Researcher: The target is a Nudix hydrolase domain-containing protein from Hyphomicrobiales: MVTSPPIIHGVSVICREHGRFLLVERGREPWKGWLAFPGGGRDAGETPQQAARRELLEETGLTAETLKHFATVDLSKDNGGTYAASYYLAVFRAHGVTGEARAADDAAAIVWLDLDEMAASQVTQSTLIVAREVARFEDGGAR

The starting binder is a nanobody, numbered sequentially along its chain: DVQLVESGGGLVQPGGSLRLSCAASESTISNYNMAWYRQGPGEQRELVAVISNDGIIIYADSVKGRFTISRDNAKNMVYLLMSNLRPEDTAVYYCNRRGGDPWGQGTQVTVSS

Structure prediction before any mutation:
């Protein structure tokens, strides 16, 4: 066997309630100061799902019963961001979310925005694209 | 108004490959996010892949690692390279400019022995 799957470098977690997405202000480059989904890089030895649970808890205080992998984002050519090489982001949809969201650790702020508010805000392009596809998926009756 | 014409579909055996093309006319695609969607028999149209004007690429989980989306703005083209095809990939494939343009007729991909 000489093939291998792409290495997932980071994760994002989508919490969506009443048409609003949970976003955090990025505390690190690239895109420092911009709004994005909770998330971050994988630690050594973590699966992407383990990283997603950890980042959600660390940045927001929230936990989720399940995390369903929705899509993989290739950020290698993000013209507005500065990624050193190939960067693949696994995006999870959260279900059974519990806790009270609050900014913690490296997150500067937490907000809940709908798509129109996101489009009018300083939200990273990858975040807005993913949010629109999640809304289309969920509002089309998918679970 | 942009006109989008999909082509390159056909009958292929499992494990095979196909390359779909989306030719745009009447309007340029260079400033738009472009996407491929698919619709199987009796199913809702679902996302396959997105390629942004800035080079961000998104793949649905069901196709990651098997499909590659690309674009050629100079030729006003979008492509979908499909490899390691499976019977569940059988569908009509549509490209769309993600500004709400009308859907084209699509191109049929059938994966069957």

Where do they meet?

Modeller: The binder's CDR2 pairs backbone to backbone with a target strand at Thr72 and Asp74. Framework, CDR2 and CDR3 side chains meet a target helix bearing Gln125, Ile129, Glu133 and Arg136. All structures and binding effects here are computed from a model's assessment of the interface, not measured.

Researcher: What happens with serine in place of Asp54, in CDR2?

Modeller: It is predicted to bind worse. Asp54's backbone hydrogen-bonds to target Asn79, while the variant has no reliable placement. A backbone contact alone doesn't explain why the side chain matters.

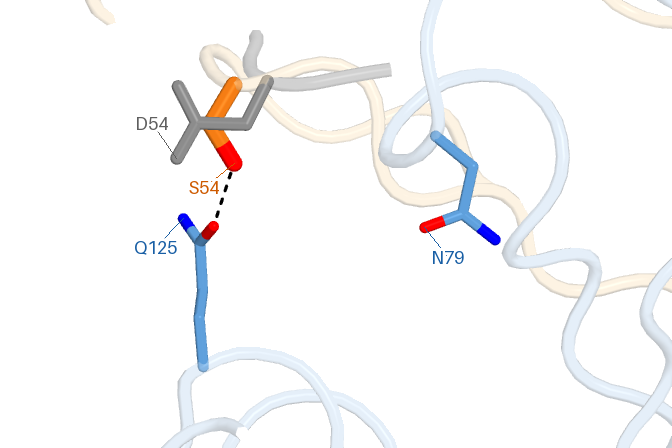
Serine in place of Asp54 near target Asn79 and Gln125, with the old side chain gray, the new one orange and target residues blue. The close-ups each come from a single predicted structure, whose polar contacts are dashed; the text counts only contacts that most of the models share.

Researcher: And proline in place of Ser52, also in CDR2?

Modeller: That is expected to reduce affinity sharply. Ser52 only grazes target Ile129, yet with proline the binding arrangement becomes uncertain. The rigid ring may distort CDR2.

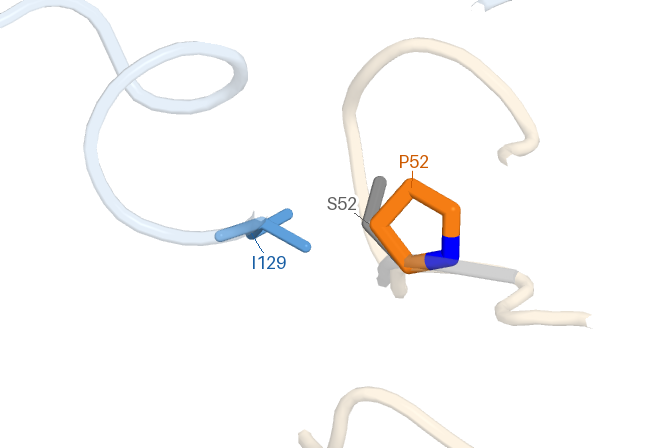
Proline in place of Ser52, with target Ile129.

Researcher: What about histidine in place of Tyr59, further along CDR2?

Modeller: It is predicted to be very damaging. Tyr59 shares a backbone hydrogen bond with target Thr72, and the variant cannot be placed confidently. Histidine could make that same bond, so the tyrosine ring may help position the strand.

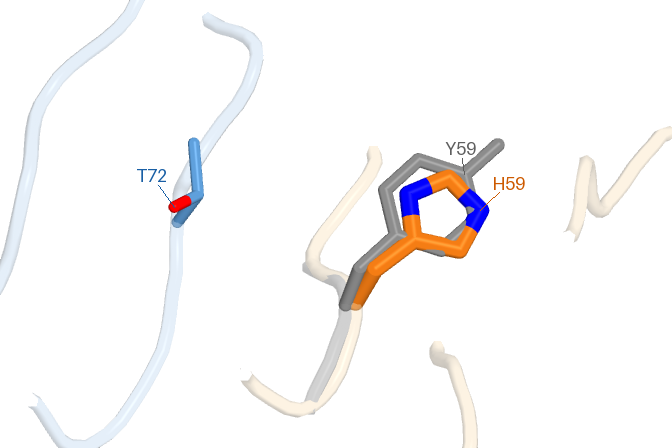
Histidine in place of Tyr59, with target Thr72.

Researcher: In CDR3, how does alanine in place of Gly99 fare?

Modeller: It is predicted to bind better, and replaces the starting design as the baseline. Glycine has no consistent target contact, whereas alanine brushes target Arg136. Binder Arg98 loses its salt bridge to target Glu133, but also its close approach to the like-charged Arg136. A steadier loop or reduced repulsion could account for the gain.

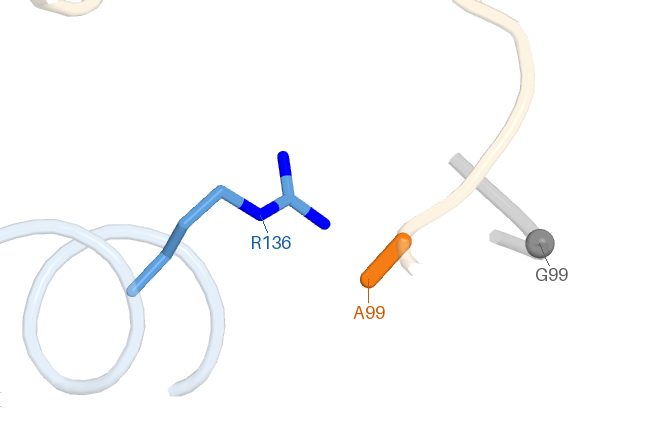
Alanine in place of Gly99, with target Arg136.

Researcher: This round combines glycine in place of Asn31, leucine in place of Ile57 and serine in place of Arg98, one per CDR. What follows?

Modeller: Together they are expected to enhance affinity greatly, and all are carried forward. Binder position 31 still has no regular contact, and 57 keeps its backbone bond to target Asp74. Where Arg98 skimmed target Arg136, Ser98 hydrogen-bonds to target Glu133. Binder Gln44 also settles against target Gly141. A small hydroxyl plausibly suits the glutamate, but no single mutation can take the credit.

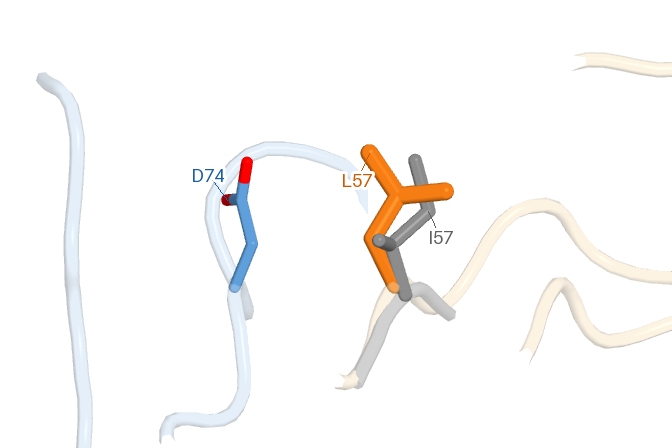
Leucine in place of Ile57, with target Asp74.

Researcher: What if CDR2 takes phenylalanine in place of Leu57, asparagine in place of Ile58 and valine in place of Tyr59?

Modeller: That variant is predicted to bind far worse, with no dependable arrangement. In the baseline, Leu57 and Tyr59 pair with the target strand, while Ile58 rests on target Val73 and Ile129. Polar asparagine may suit that hydrophobic patch poorly, though the three effects can't be separated.

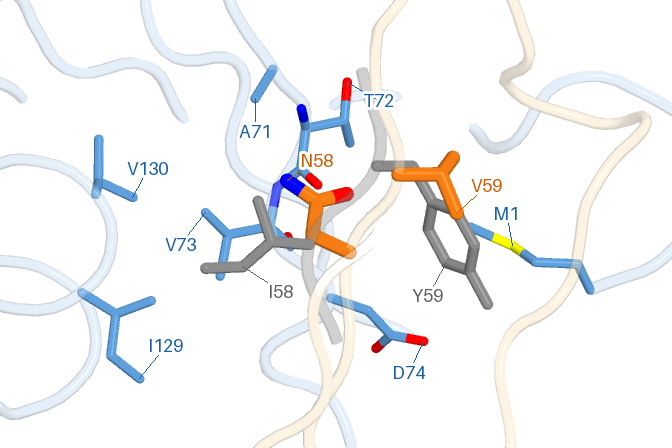
Asparagine in place of Ile58 and valine in place of Tyr59, with target Thr72, Val73, Asp74 and Ile129.

Researcher: And proline in place of Tyr59 alone?

Modeller: It is expected to reduce affinity severely, and no trustworthy complex emerges. Proline lacks the backbone NH used in strand pairing, here with target Thr72. Since histidine also fares badly, losing tyrosine's side chain probably matters too.

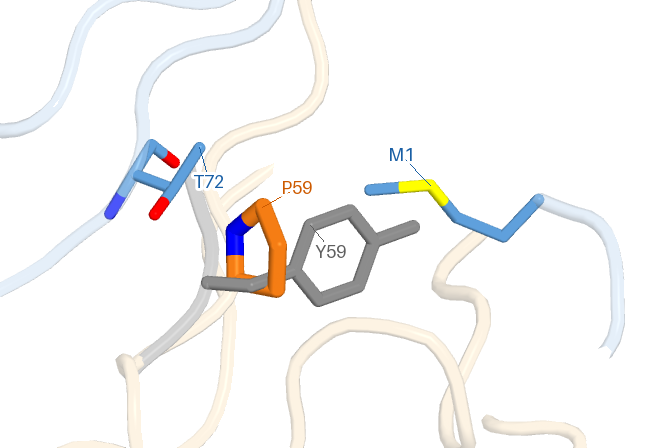
Proline in place of Tyr59, with target Met1 and Thr72.

Researcher: What does phenylalanine in place of Asn33 do in CDR1?

Modeller: It is predicted to be highly damaging. Asn33 lies against target Ile129, and the variant's placement is unresolved. Even beside a hydrophobic partner, there may be no room for a ring.

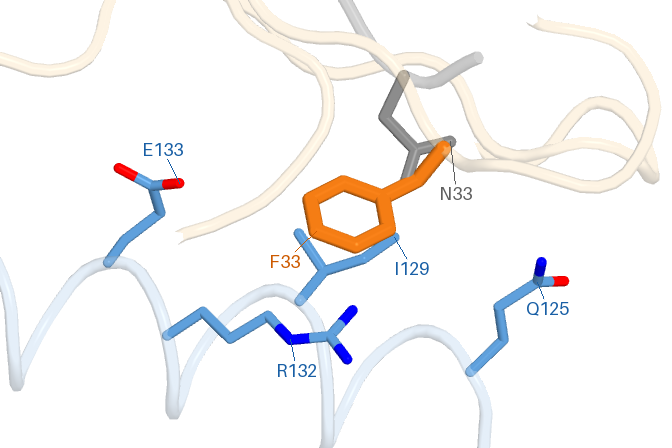
Phenylalanine in place of Asn33, with target Gln125, Ile129, Arg132 and Glu133.

Researcher: How about glutamate in place of Ala99, in CDR3?

Modeller: It is predicted to be tolerated, with little change, so the baseline keeps alanine. Both residues just brush target Arg136, and no salt bridge forms despite the opposite charges. Binder Lys64 gains contact with target Thr72, while binder Gln44 loses target Gly141.

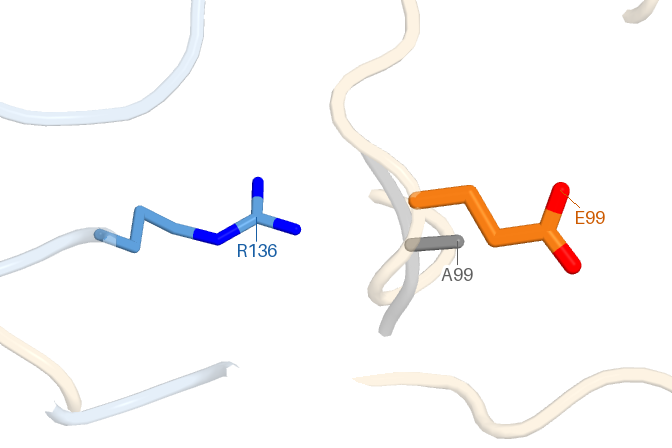
Glutamate in place of Ala99, with target Arg136.

Researcher: And leucine in place of Ile56, in CDR2?

Modeller: This mutation is predicted to be advantageous and joins the baseline. Isoleucine leans on target Gln125, whereas leucine nestles against target Val73 and Ser126. Binder Lys64 also picks up target Pro6 and Thr72. Branching further from the backbone may fit better between the target's strand and helix.

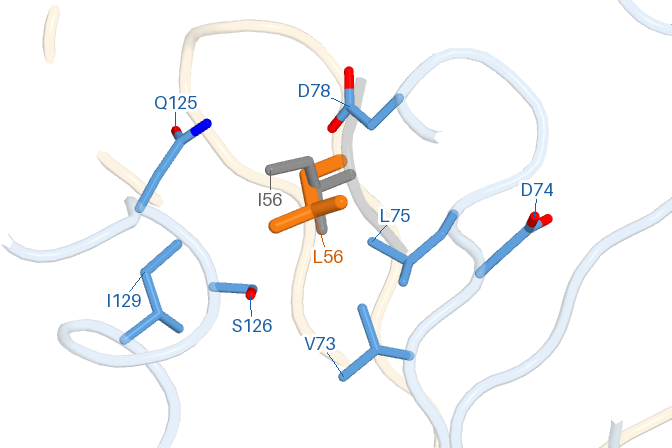
Leucine in place of Ile56, with target Val73, Gln125 and Ser126.

Researcher: What comes of leucine in place of Asp54, nearby?

Modeller: It is predicted to bind worse. Either residue only skims target Gln125. Binder Val50, Asn53 and Leu56 gain contacts with target Ile129, Gln125 and Leu75 respectively, while binder Lys64 loses target Pro6. These shifts don't explain the decline. Given the serine result, aspartate may support the loop's shape.

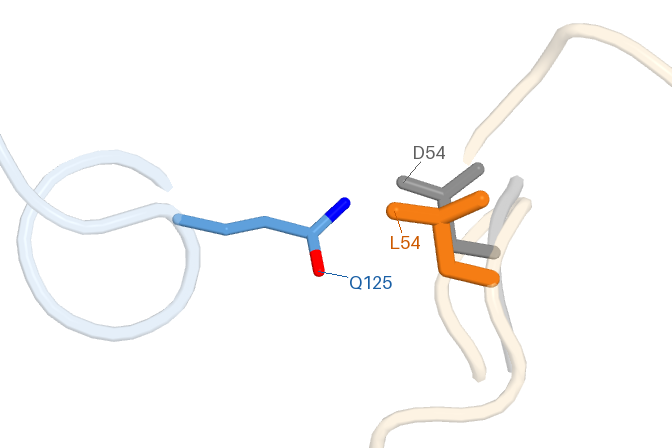
Leucine in place of Asp54, with target Gln125.

Researcher: In CDR3, what about tryptophan in place of Asn96?

Modeller: That is expected to reduce affinity greatly. Asn96 lightly touches target Arg136, and the variant finds no convincing fit. The bulky indole may crowd the interface or the loop itself.

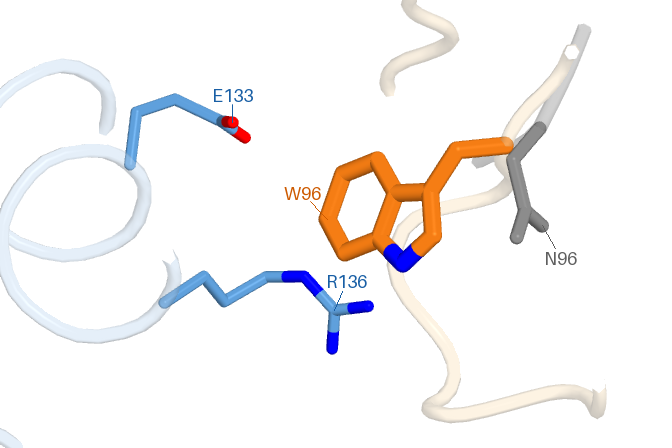
Tryptophan in place of Asn96, with target Glu133 and Arg136.

Researcher: How does a round with alanine in place of Leu56 go?

Modeller: The design is predicted to bind much worse, and its position on the target is uncertain. A methyl group probably cannot reach target Val73 and Ser126 as leucine does.

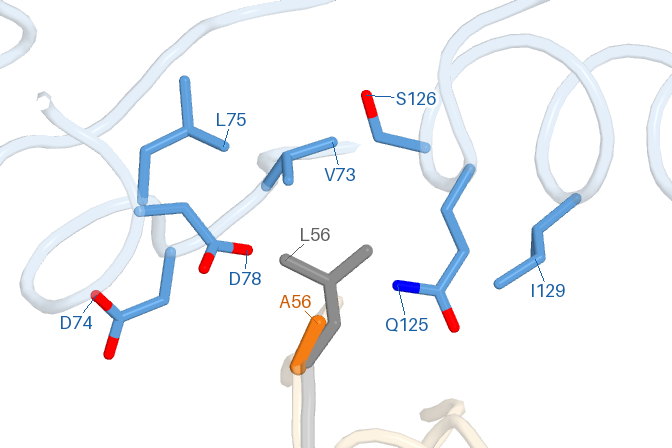
Alanine in place of Leu56, with target Val73, Gln125 and Ser126.

Researcher: And isoleucine in place of Ser98, in CDR3?

Modeller: It is predicted to be severely damaging. The hydrogen bond to target Glu133 gives way to a glancing touch. In the framework, Gln44 loses its hydrogen bond and packing with target Phe137, and Trp103 leaves target Arg136, although CDR2's Asp54 gains a hydrogen bond to target Gln125. This suggests a small polar group suits the charged Glu133 better than a branched hydrocarbon.

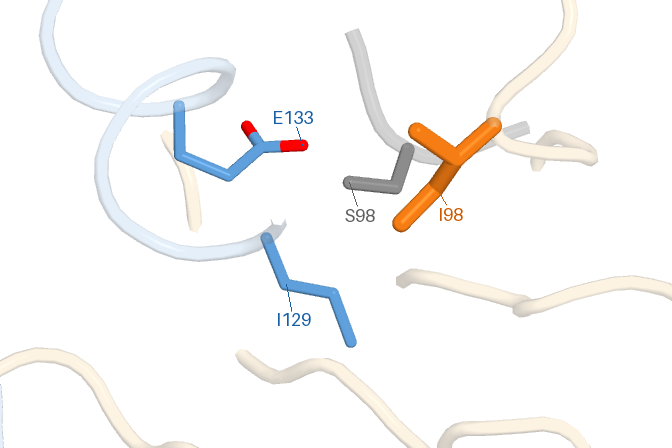
Isoleucine in place of Ser98, with target Ile129 and Glu133.

Researcher: What about alanine in place of Ser30, asparagine in place of Asp54 and glycine in place of Asp101, across the three CDRs?

Modeller: The set is predicted to be tolerated, binding about equally, and the baseline stays. Before and after, binder position 30 has no stable contact and 101 grazes target Arg136. Asn54 keeps a light touch on target Gln125 and adds one on Asn79. Asparagine may preserve aspartate's shape, though it isn't tested alone.

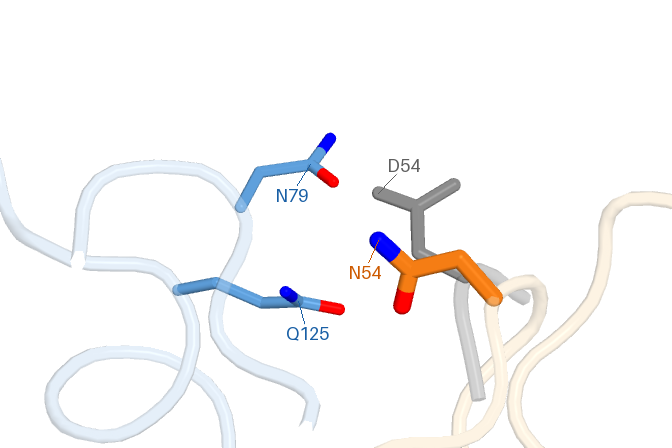
Asparagine in place of Asp54, with target Asn79 and Gln125.

Researcher: Which design comes out best overall?

Modeller: The one carrying Gly31, Leu56, Leu57, Ser98 and Ala99, which has a confidently modelled interface and is predicted to bind far better than the start: DVQLVESGGGLVQPGGSLRLSCAASESTISGYNMAWYRQGPGEQRELVAVISNDGLLIYADSVKGRFTISRDNAKNMVYLLMSNLRPEDTAVYYCNRSAGDPWGQGTQVTVSS

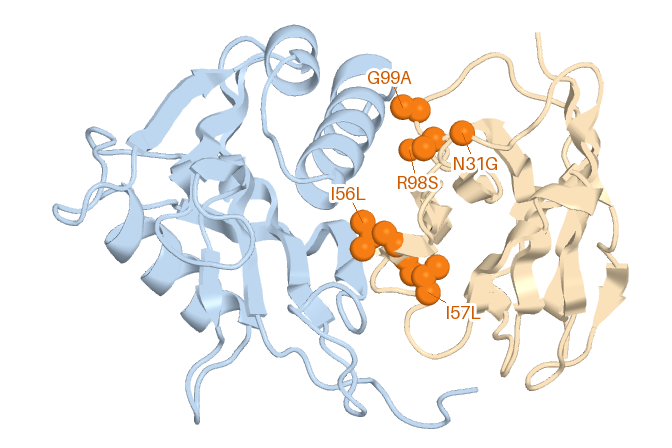
The whole final complex, with the target pale blue, the binder pale orange and side chains that differ from the start as orange spheres.

Researcher: So what does this target want from a binder?

Modeller: Along the target strand, the predictions favor backbone pairing through binder positions 57 and 59, with tyrosine kept at 59. They favor aliphatic side chains between strand and helix: binder Leu56 against target Val73 and Ser126, and binder Ile58 against target Val73 and Ile129.

On the helix, they favor a small hydrogen-bonding residue at binder position 98, joining framework Tyr37 at target Glu133. The backbones of binder Ala99 and Gly100 bond to target Arg136, and a negative charge at 99 brings no predicted gain. Framework Gln44, Leu47, Asp61, Lys64 and Trp103 extend the interface.

Elsewhere in the binder, they favor aspartate, or perhaps asparagine, at 54. They disfavor proline at 52 or 59, large aromatics at 33 or 96, trimming 56 to alanine, and a branched hydrophobic residue at 98.